# Reshaping a nanobody against a cyanobacterial-group CBM11 protein

The target is a CBM11 domain-containing protein from the Cyanobacteriota/Melainabacteria group, possibly just one domain of it.

Target sequence: MKSADGWMKDGNPEQYEIGIDDSTVHNASPSLAIRFNSDDEPAGFAAAFQNLEARKFLDKRLRMTAFVKTEQVDGAGLWMRVDGPNEDQPLAFDNMFTRQIKNTTDWKRYEVVLDIPARATGISYGALLNGKGQVWVADFNFEEVGNDVATTVKKPRKTATRSA

The site spans strands bearing Asp10, Phe45, Trp79 and Phe93, and loops bearing Glu87, Asp88, Asn95 and Phe97. The binder is a nanobody, numbered sequentially along its chain.

Starting sequence: QVQLVESGGGLVQAGGSLRLSCTASGRLSRIVYMAWFRQAPGKEREFLATVSWVDDSTYYMDSVKGRFTISRDKGKNTVYLQMDSLKPEDTAVYYCTAARLFIYNPDYWGQGTQVTVSS

A model of the two together, with the target as the first chain:
């Protein structure tokens, strides 16, 4: 795999490899790949992520989509996190925890849909791999959608408003 | 940076109840989940329950669903585990955890509190 320049990494660097795989492609685009690469049992997970400016999406519903391919994974998914002025209080988050992609699957389109409160200051997004296997992700897309598209998480009990 | 301190463990007879507390000191920067794990003697650590720090949604493993309740106090950075109908099999060290991204691999672990359920 080639270096994943522009992707930030988290997880267990000794057991996982994160890179660009230009031999596994979707629509001729190279893919971001996360691969378990150890003879030992998994002791963690790996994630790759990028930041997206929140300013364009304030007070809107944001649909993120990407195509995901898996090989023998224990669990994989997309994720998105919305941050506000207070780092101790994230505004929205979905990592597909209750709908993880498992085993071996061909390229399929997956989504994460979150409301972006007016006070949002940043968005992080990416993919994760829990346990063994390999995941490929390609063609991240971000689209403002209307309320006819359901969010992929439960809304907070309190409605977010502009705050100081 | 962050320290998690559990309390409320102890000895209880089967059928009894305990309430565990966990208070975070320091800054909970970018935490999205807090959760409880346990480790019984000779066994692997086991995830039990989580509460989202974002939207208060909860999730429970089947082994404790209906008996255990996770909750939080936003004002005190505190998470609770109410444990009812306790069984000898619930004897373990209970750990509070906090995660920035993925619940099964928390960024922070407490020191643990012992719960012993006598028959």
């Amino acid at each position: 795999m080639k270096s994943a320049d522009g992707w930030m990494k988290d997880g267990n660097p000794e057991q996982y490899e994160i890179g660009i795989d230009d031999s596994t492609v979707h629509n001729a685009s190279p893919s971001l790949a996360i691969r378990f690469n150890s003879d030992d049992e998994p002791a963690g997970f790996a994630a790759a992520f990028q930041n997206l400016e929140a300013r364009k999406f304030l007070d809107k519903r944001l649909r993120m989509t990407a195509f995901v391919k898996t090989e023998q994974v224990d669990g994989a998914g997309l994720w998105m996190r919305v941050d506000g002025p207070n780092e101790d209080q994230p505004l929205a988050f979905d990592n597909m925890f209750t709908r993880q992609i498992k085993n071996t699957t061909d390229w399929k389109r997956y989504e994460v849909v979150l409301d972006i409160p007016a006070r949002a200051t940043g968005i992080s997004y990416g993919a994760l791999l829990n346990g063994k296997g390999q995941v490929w992700v390609a063609d991240f897309n971000f689209e403002e959608v209307g309320n006819d598209v359901a969010t992929t998480v439960k809304k907070p009990r309190k409605t977010a408003t502009r705050s100081a | 940076q962050v320290q998690l301190v559990e309390s409320g463990g102890g000895l209880v007879q089967a059928g009894g109840s305990l309430r565990l507390s966990c208070t975070a000191s320091g800054r909970l920067s970018r935490i999205v989940y807090m959760a409880w794990f346990r480790q019984a003697p000779g066994k692997e650590r086991e995830f039990l329950a989580t509460v989202s720090w974002v939207d208060d949604s909860t999730y429970y493993m089947d082994s404790v669903k209906g008996r255990f309740t996770i909750s939080r106090d936003k004002g005190k950075n505190t998470v609770y585990l109410q444990m009812d109908s306790l069984k000898p099999e619930d004897t373990a060290v209970y750990y509070c955890t906090a995660a920035r991204l993925f619940i099964y691999n928390p960024d922070y672990w407490g020191q643990g509190t012992q719960v012993t359920v006598s028959s």

All structures and binding effects here are computed, not measured. Each candidate adds swaps to the template, the best design so far, and is compared with it.

## 1. V54Y+L101R

The binder's Val54 touches target Pro90 and Ala92, while Leu101 nestles against target Phe45, Trp79 and Phe93. Would V54Y+L101R hurt its grip?

Yes, predicted binding weakens sharply. No reliable bound arrangement emerges, so the contacts offer no explanation, though burying arginine's charge among aromatic rings could be costly.

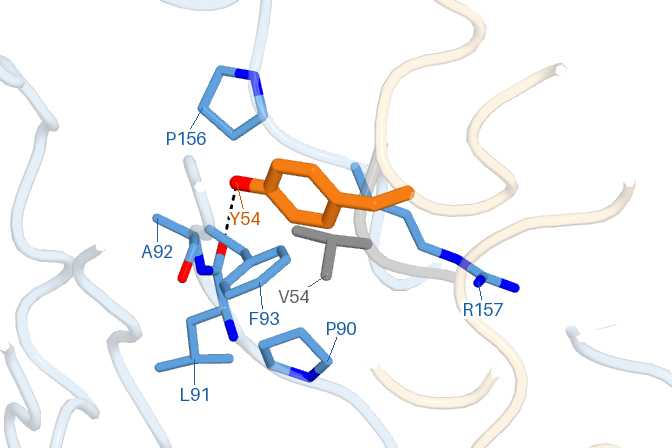
V54Y near Pro90, Ala92 and Phe93, with the old side chain gray, the new one orange and target residues blue. The close-ups each come from a single predicted structure, whose polar contacts are dashed; the text goes by what most predictions agree on, which may be fewer bonds.

## 2. I103P+N105H

In CDR3, Ile103 rests on target Phe97, and Asn105 on target Gly44 and Phe45. What happens with I103P+N105H?

Predicted binding improves, and this becomes the template. Both positions keep their partners, and His105 adds hydrogen bonds to target Asn130 and the Gly44 backbone. Those bonds may help, as may proline stiffening the loop.

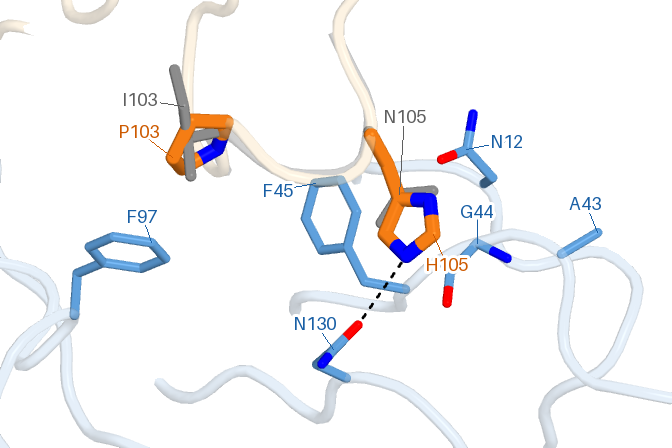
I103P+N105H beside target Gly44, Phe45, Phe97 and Asn130.

## 3. Y59L+H105V

The binder's Tyr59 lies against target Phe97, and His105 bonds to target Gly44 and Asn130. Does Y59L+H105V reduce the hold?

Yes, the predicted hold is greatly reduced. Leu59 still reaches Phe97, and Val105 still meets Gly44 and target Phe45, but valine's side chain cannot hydrogen-bond. That loss is a plausible cause, although either swap could contribute.

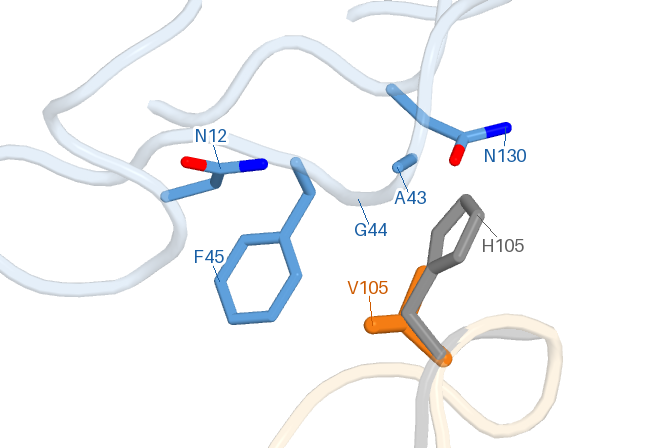
H105V beside target Gly44, Phe45 and Asn130.

## 4. W53T+V54Y

In CDR2, Trp53 contacts target Gln89, and Val54 contacts target Pro90, Ala92 and Phe93. In which direction does W53T+V54Y push binding?

Downward, the prediction says. Thr53 only grazes the target, while Tyr54 trades Pro90 and Phe93 for target Leu91, Val153 and Pro156. The new packing apparently fails to repay what is lost.

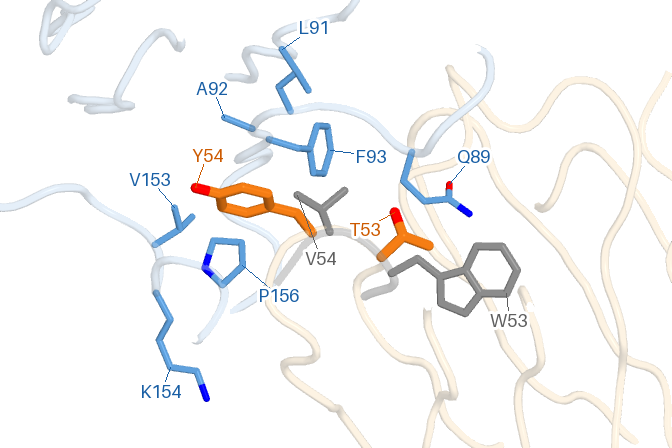
W53T+V54Y near target Gln89, Ala92, Val153 and Pro156.

## 5. T50I+L101M

The binder's Thr50 skims target Phe97, while Leu101 touches target Asp10, Phe45, Trp79 and Phe93. Would T50I+L101M hurt the grip?

Yes, binding is expected to weaken. Ile50 now leans on Phe97, and Met101 gains target Ala47 but gives up Asp10 and Phe93. Unbranched methionine may fill this pocket less snugly than leucine.

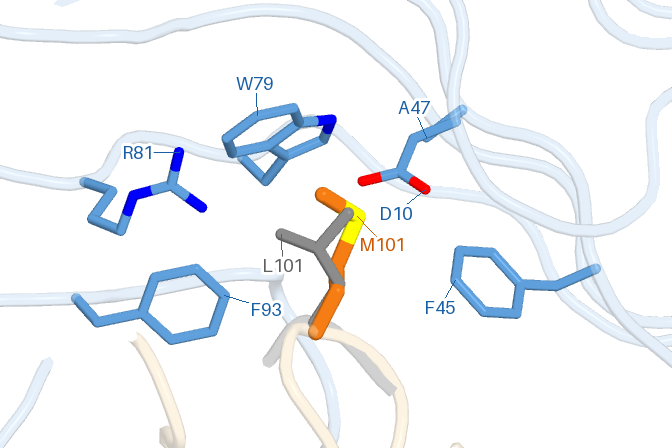
L101M among target Phe45, Ala47, Trp79 and Phe93.

## 6. I31T+L101Y

The binder's Ile31 brushes target Gln89 and Pro90, and Leu101 occupies the aromatic pocket. What happens with I31T+L101Y?

Predicted binding stays about level, and the template stands. Thr31 makes a backbone hydrogen bond with target Asp88, and Tyr101 bonds to target Asp10. However, both Tyr101 and the binder's Tyr33 are off target Phe93, and Tyr33 loses target Asn95. Gains and losses may cancel.

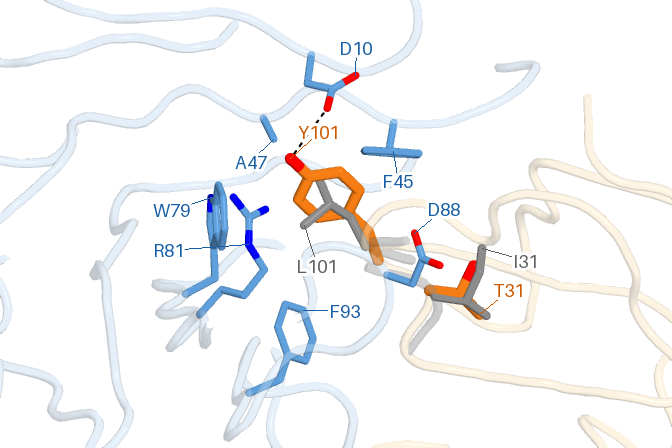
I31T+L101Y near target Asp10, Phe45, Trp79 and Asp88.

## 7. Y33W

In CDR1, Tyr33 sits against target Phe93 and Asn95, hydrogen-bonding to the latter. Does Y33W loosen the hold?

Yes, the modelled hold loosens. Trp33 keeps Phe93 and reaches target Phe97, but loses Asn95. A larger ring seems a poor substitute for a well-placed hydroxyl.

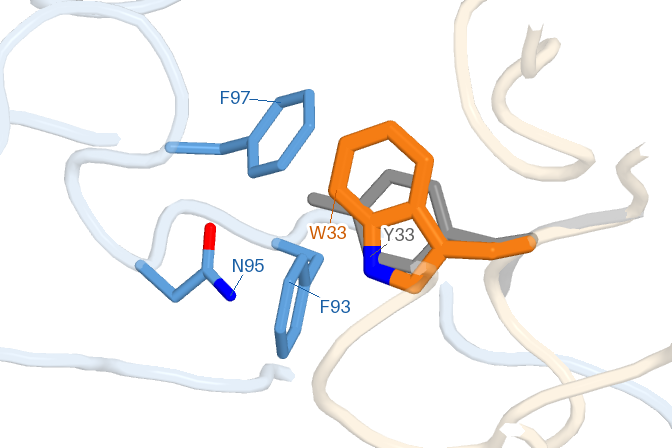
Y33W beside target Phe93, Asn95 and Phe97.

## 8. Y59G+F102Y

The binder's Tyr59 touches target Phe97, while Phe102 spans target Phe45, Phe97, Leu128 and Asn130. Which way does Y59G+F102Y push binding?

Downward, by prediction. Gly59 makes no lasting contact. Tyr102 hydrogen-bonds to target Gln100 and Asn130 but leaves Leu128. The lost hydrophobic packing at either position may outweigh these bonds.

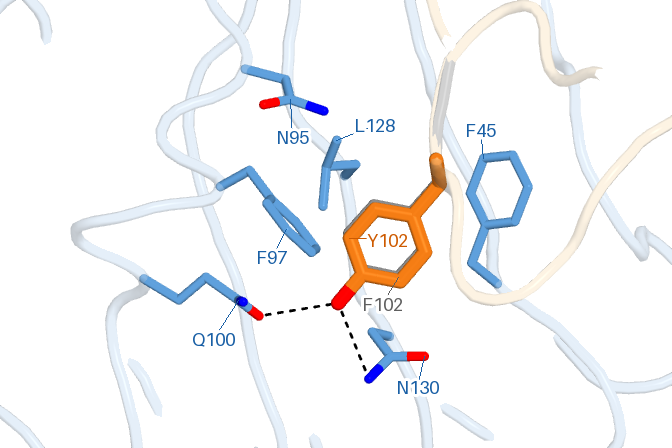
F102Y near target Phe45, Gln100, Leu128 and Asn130.

## 9. S52N+Y104L

The binder's Ser52 has no lasting target contact, and Tyr104 rests on target Phe97. Would S52N+Y104L hurt the grip?

No, it is predicted to improve it, and both swaps enter the template. Asn52 remains unengaged and Leu104 keeps Phe97, so their own contacts do not explain the gain. Elsewhere, binder Ser57 reaches target Lys154 and binder Phe102 reaches target Gln100, hinting that the loops settle differently.

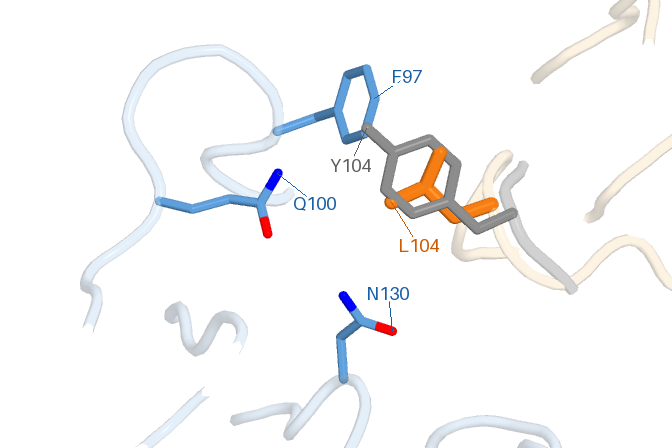
Y104L beside target Phe97, Gln100 and Asn130.

## 10. F102S+H105M

The binder's Phe102 covers target Phe45, Phe97, Gln100, Leu128 and Asn130, while His105 bonds to target Gly44 and Asn130. What happens with F102S+H105M?

Predicted binding deteriorates. Ser102 touches Phe45 and bonds to Asn130 but is too small to cover the rest. Met105 retains the packing without histidine's hydrogen bonds. Either loss could be responsible.

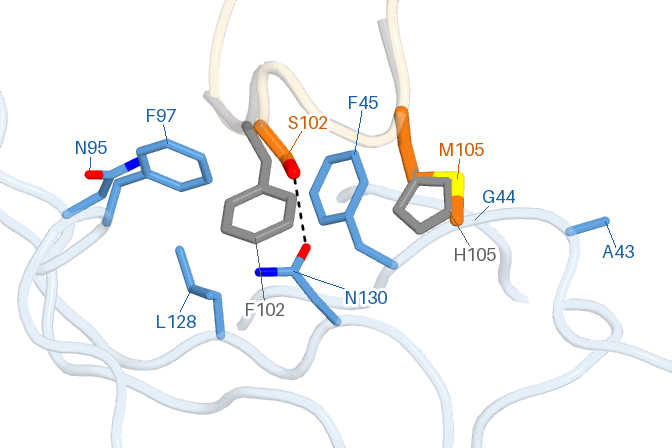
F102S+H105M near target Gly44, Phe45, Leu128 and Asn130.

## 11. L101F

The binder's Leu101 touches target Asp10, Phe45, Trp79 and Phe93, and its backbone bonds to target Asn95. Does L101F reduce the hold?

Yes, the computed hold is reduced. Phe101 keeps all of these and adds target Ala47, yet binder Ser57, Tyr59 and Phe102 lose contacts. The ring may nudge the binder out of position, without the Asp10 hydrogen bond that tyrosine offers in compensation.

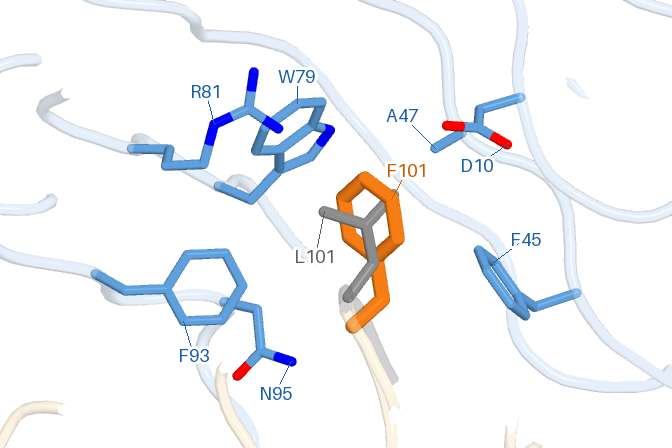
L101F among target Asp10, Phe45, Ala47, Trp79 and Phe93.

## 12. Y33V

The binder's Tyr33 packs against target Phe93 and bonds to target Asn95. In which direction does Y33V push binding?

Predicted binding goes down. Val33 scarcely reaches Phe93 and misses Asn95, and new contacts elsewhere do not make up the difference. This position probably benefits from tyrosine's reach and polar tip.

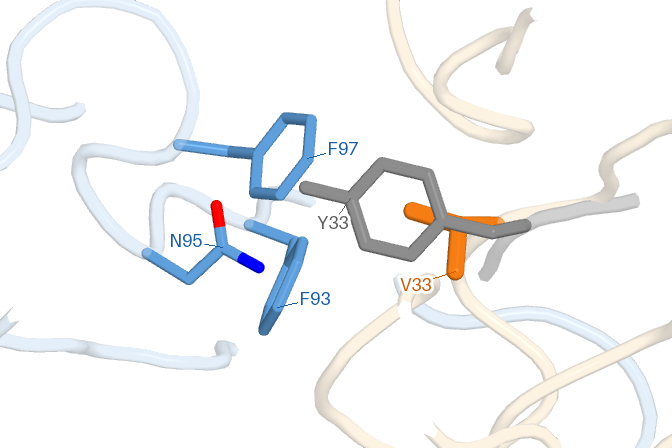
Y33V beside target Phe93, Asn95 and Phe97.

## 13. P103L+L104W

The binder's Pro103 and Leu104 both lean on target Phe97. Would P103L+L104W hurt the grip?

Yes, it is expected to weaken binding. Both larger residues still touch Phe97, but neighboring binder Phe102 no longer does. Extra bulk or the loss of proline's rigidity may disturb the loop.

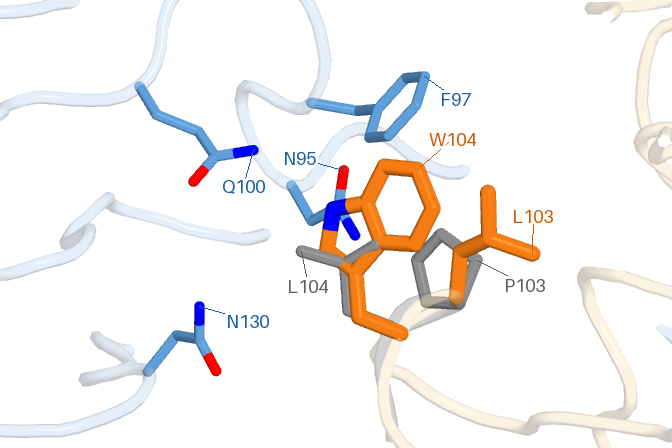
P103L+L104W near target Asn95, Phe97 and Gln100.

## 14. L101N+P103L

The binder's Leu101 fills the pocket at target Phe45, Trp79 and Phe93, and Pro103 meets target Phe97. What happens with L101N+P103L?

Predicted binding deteriorates badly. Leu103 keeps Phe97. Asn101 adds a hydrogen bond to target Asn95 but loses Trp79 and Asp10, and the salt bridge from binder Arg100 to Asp10 breaks. A small amide probably suits this greasy pocket poorly, though losing proline may also matter.

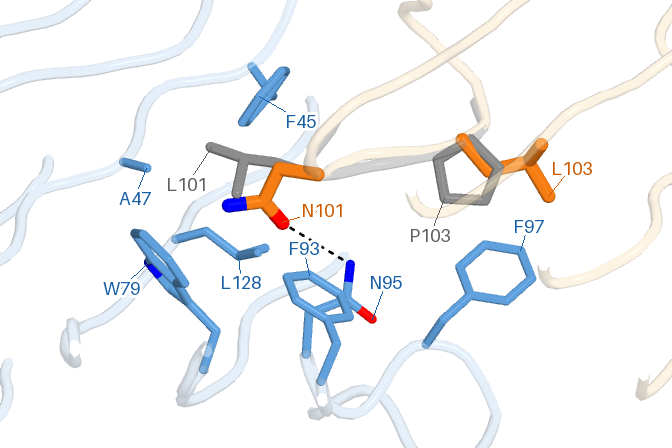
L101N+P103L near target Phe45, Trp79, Asn95 and Phe97.

## 15. S29F

In CDR1, Ser29 touches target Glu87. Does S29F loosen the hold?

No, the predicted hold becomes firmer, and the swap joins the template. Phe29 lies across target Glu87 and Asp88, and binder Arg27 regains a salt bridge with Asp88. The ring may cover the nonpolar parts of this acidic loop and steady it for that pairing.

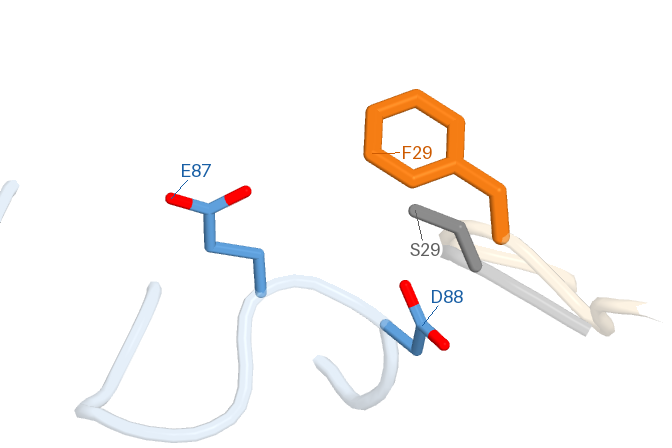
S29F beside target Glu87 and Asp88.

## 16. F29Q+V32L

The binder's Phe29 covers target Glu87 and Asp88, and Val32 touches target Phe93. Which way does F29Q+V32L push binding?

Downward, in the prediction. Leu32 additionally reaches target Arg81 and Pro90, but Gln29 hardly meets the acidic loop. This fits a useful role for the ring, although leucine could share the blame.

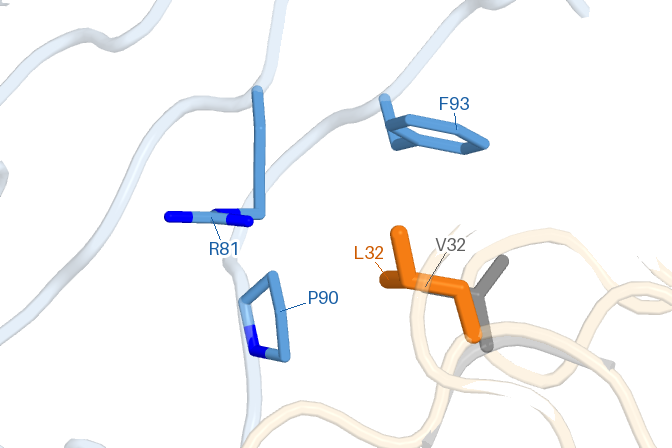
V32L near target Arg81, Pro90 and Phe93.

## 17. Y33E+L104N

The binder's Tyr33 engages target Phe93 and Asn95, and Leu104 rests on target Phe97. Would Y33E+L104N hurt the grip?

Yes, predicted binding falls steeply. Glu33 makes only glancing contact and loses the hydrogen bond, while Asn104 stays on Phe97. Charged or polar groups are likely poor partners for these aromatic faces.

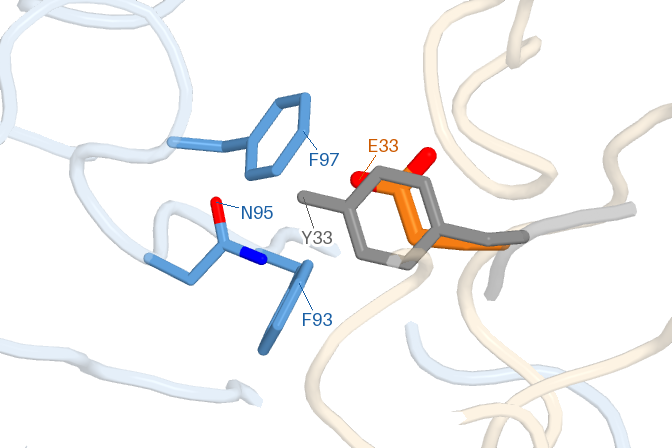
Y33E beside target Phe93, Asn95 and Phe97.

## 18. F102W+H105N

The binder's Phe102 stretches from target Phe45 to Leu128, and His105 bonds to target Gly44 and Asn130. What happens with F102W+H105N?

Predicted binding stays about level, so the template stands. Trp102 keeps phenylalanine's contacts, adds target Asn95 and bonds to Asn130. Asn105 bonds instead to the backbone of target Ala43. Tryptophan may be taking over part of histidine's job.

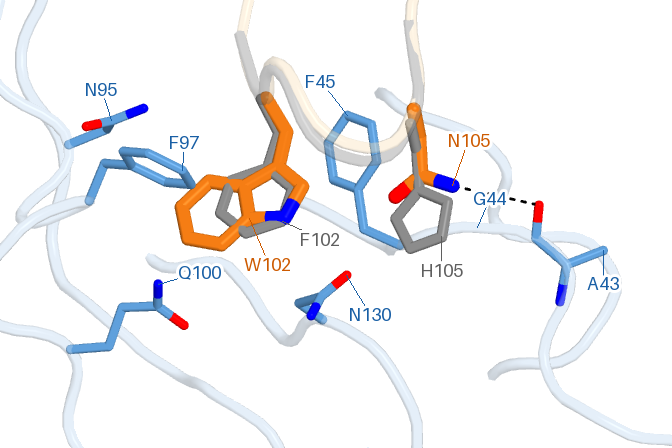
F102W+H105N near target Ala43, Gly44, Phe45 and Asn130.

## What does this target want from a binder?

The best design is candidate 15, carrying S29F+S52N+I103P+Y104L+N105H. It is predicted to bind far better than the start, with a confidently modelled interface.

Final sequence: QVQLVESGGGLVQAGGSLRLSCTASGRLFRIVYMAWFRQAPGKEREFLATVNWVDDSTYYMDSVKGRFTISRDKGKNTVYLQMDSLKPEDTAVYYCTAARLFPLHPDYWGQGTQVTVSS

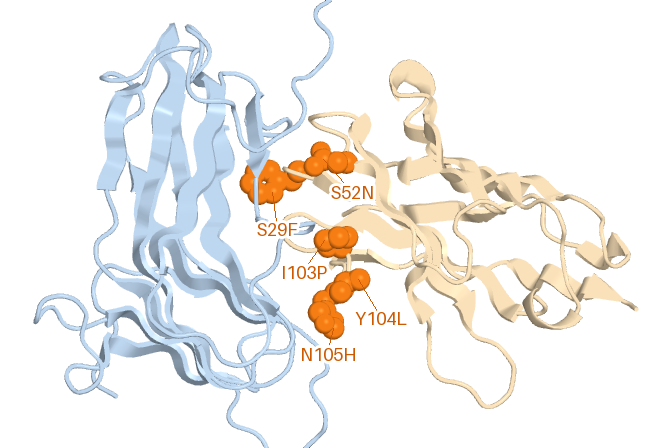
The whole final complex, with the target pale blue, the binder pale orange and side chains that differ from the start as orange spheres.

The predictions favor a CDR3 that covers the target's aromatic surface. Binder position 101 suits leucine in the Phe45, Trp79 and Phe93 pocket, with tyrosine tolerated alongside I31T. Position 102 suits a large ring reaching target Leu128, and 105 a hydrogen-bonding side chain, such as histidine, near target Gly44. Binder Tyr59, Pro103 and Leu104 gather around target Phe97. Several of these preferences rest on paired swaps and remain tentative.

In CDR1, single swaps support Tyr33 against target Phe93 and Asn95, and Phe29 over target Glu87 and Asp88. Binder Arg27, Arg30 and Arg100 form salt bridges with the target's acidic residues, though none is varied.

The predictions argue against charged or small polar residues at 101, replacing Tyr33, shrinking 59 or 102, and nonpolar side chains at 105. Extra bulk is no reliable gain, since a larger residue can add contacts while its neighbors lose theirs.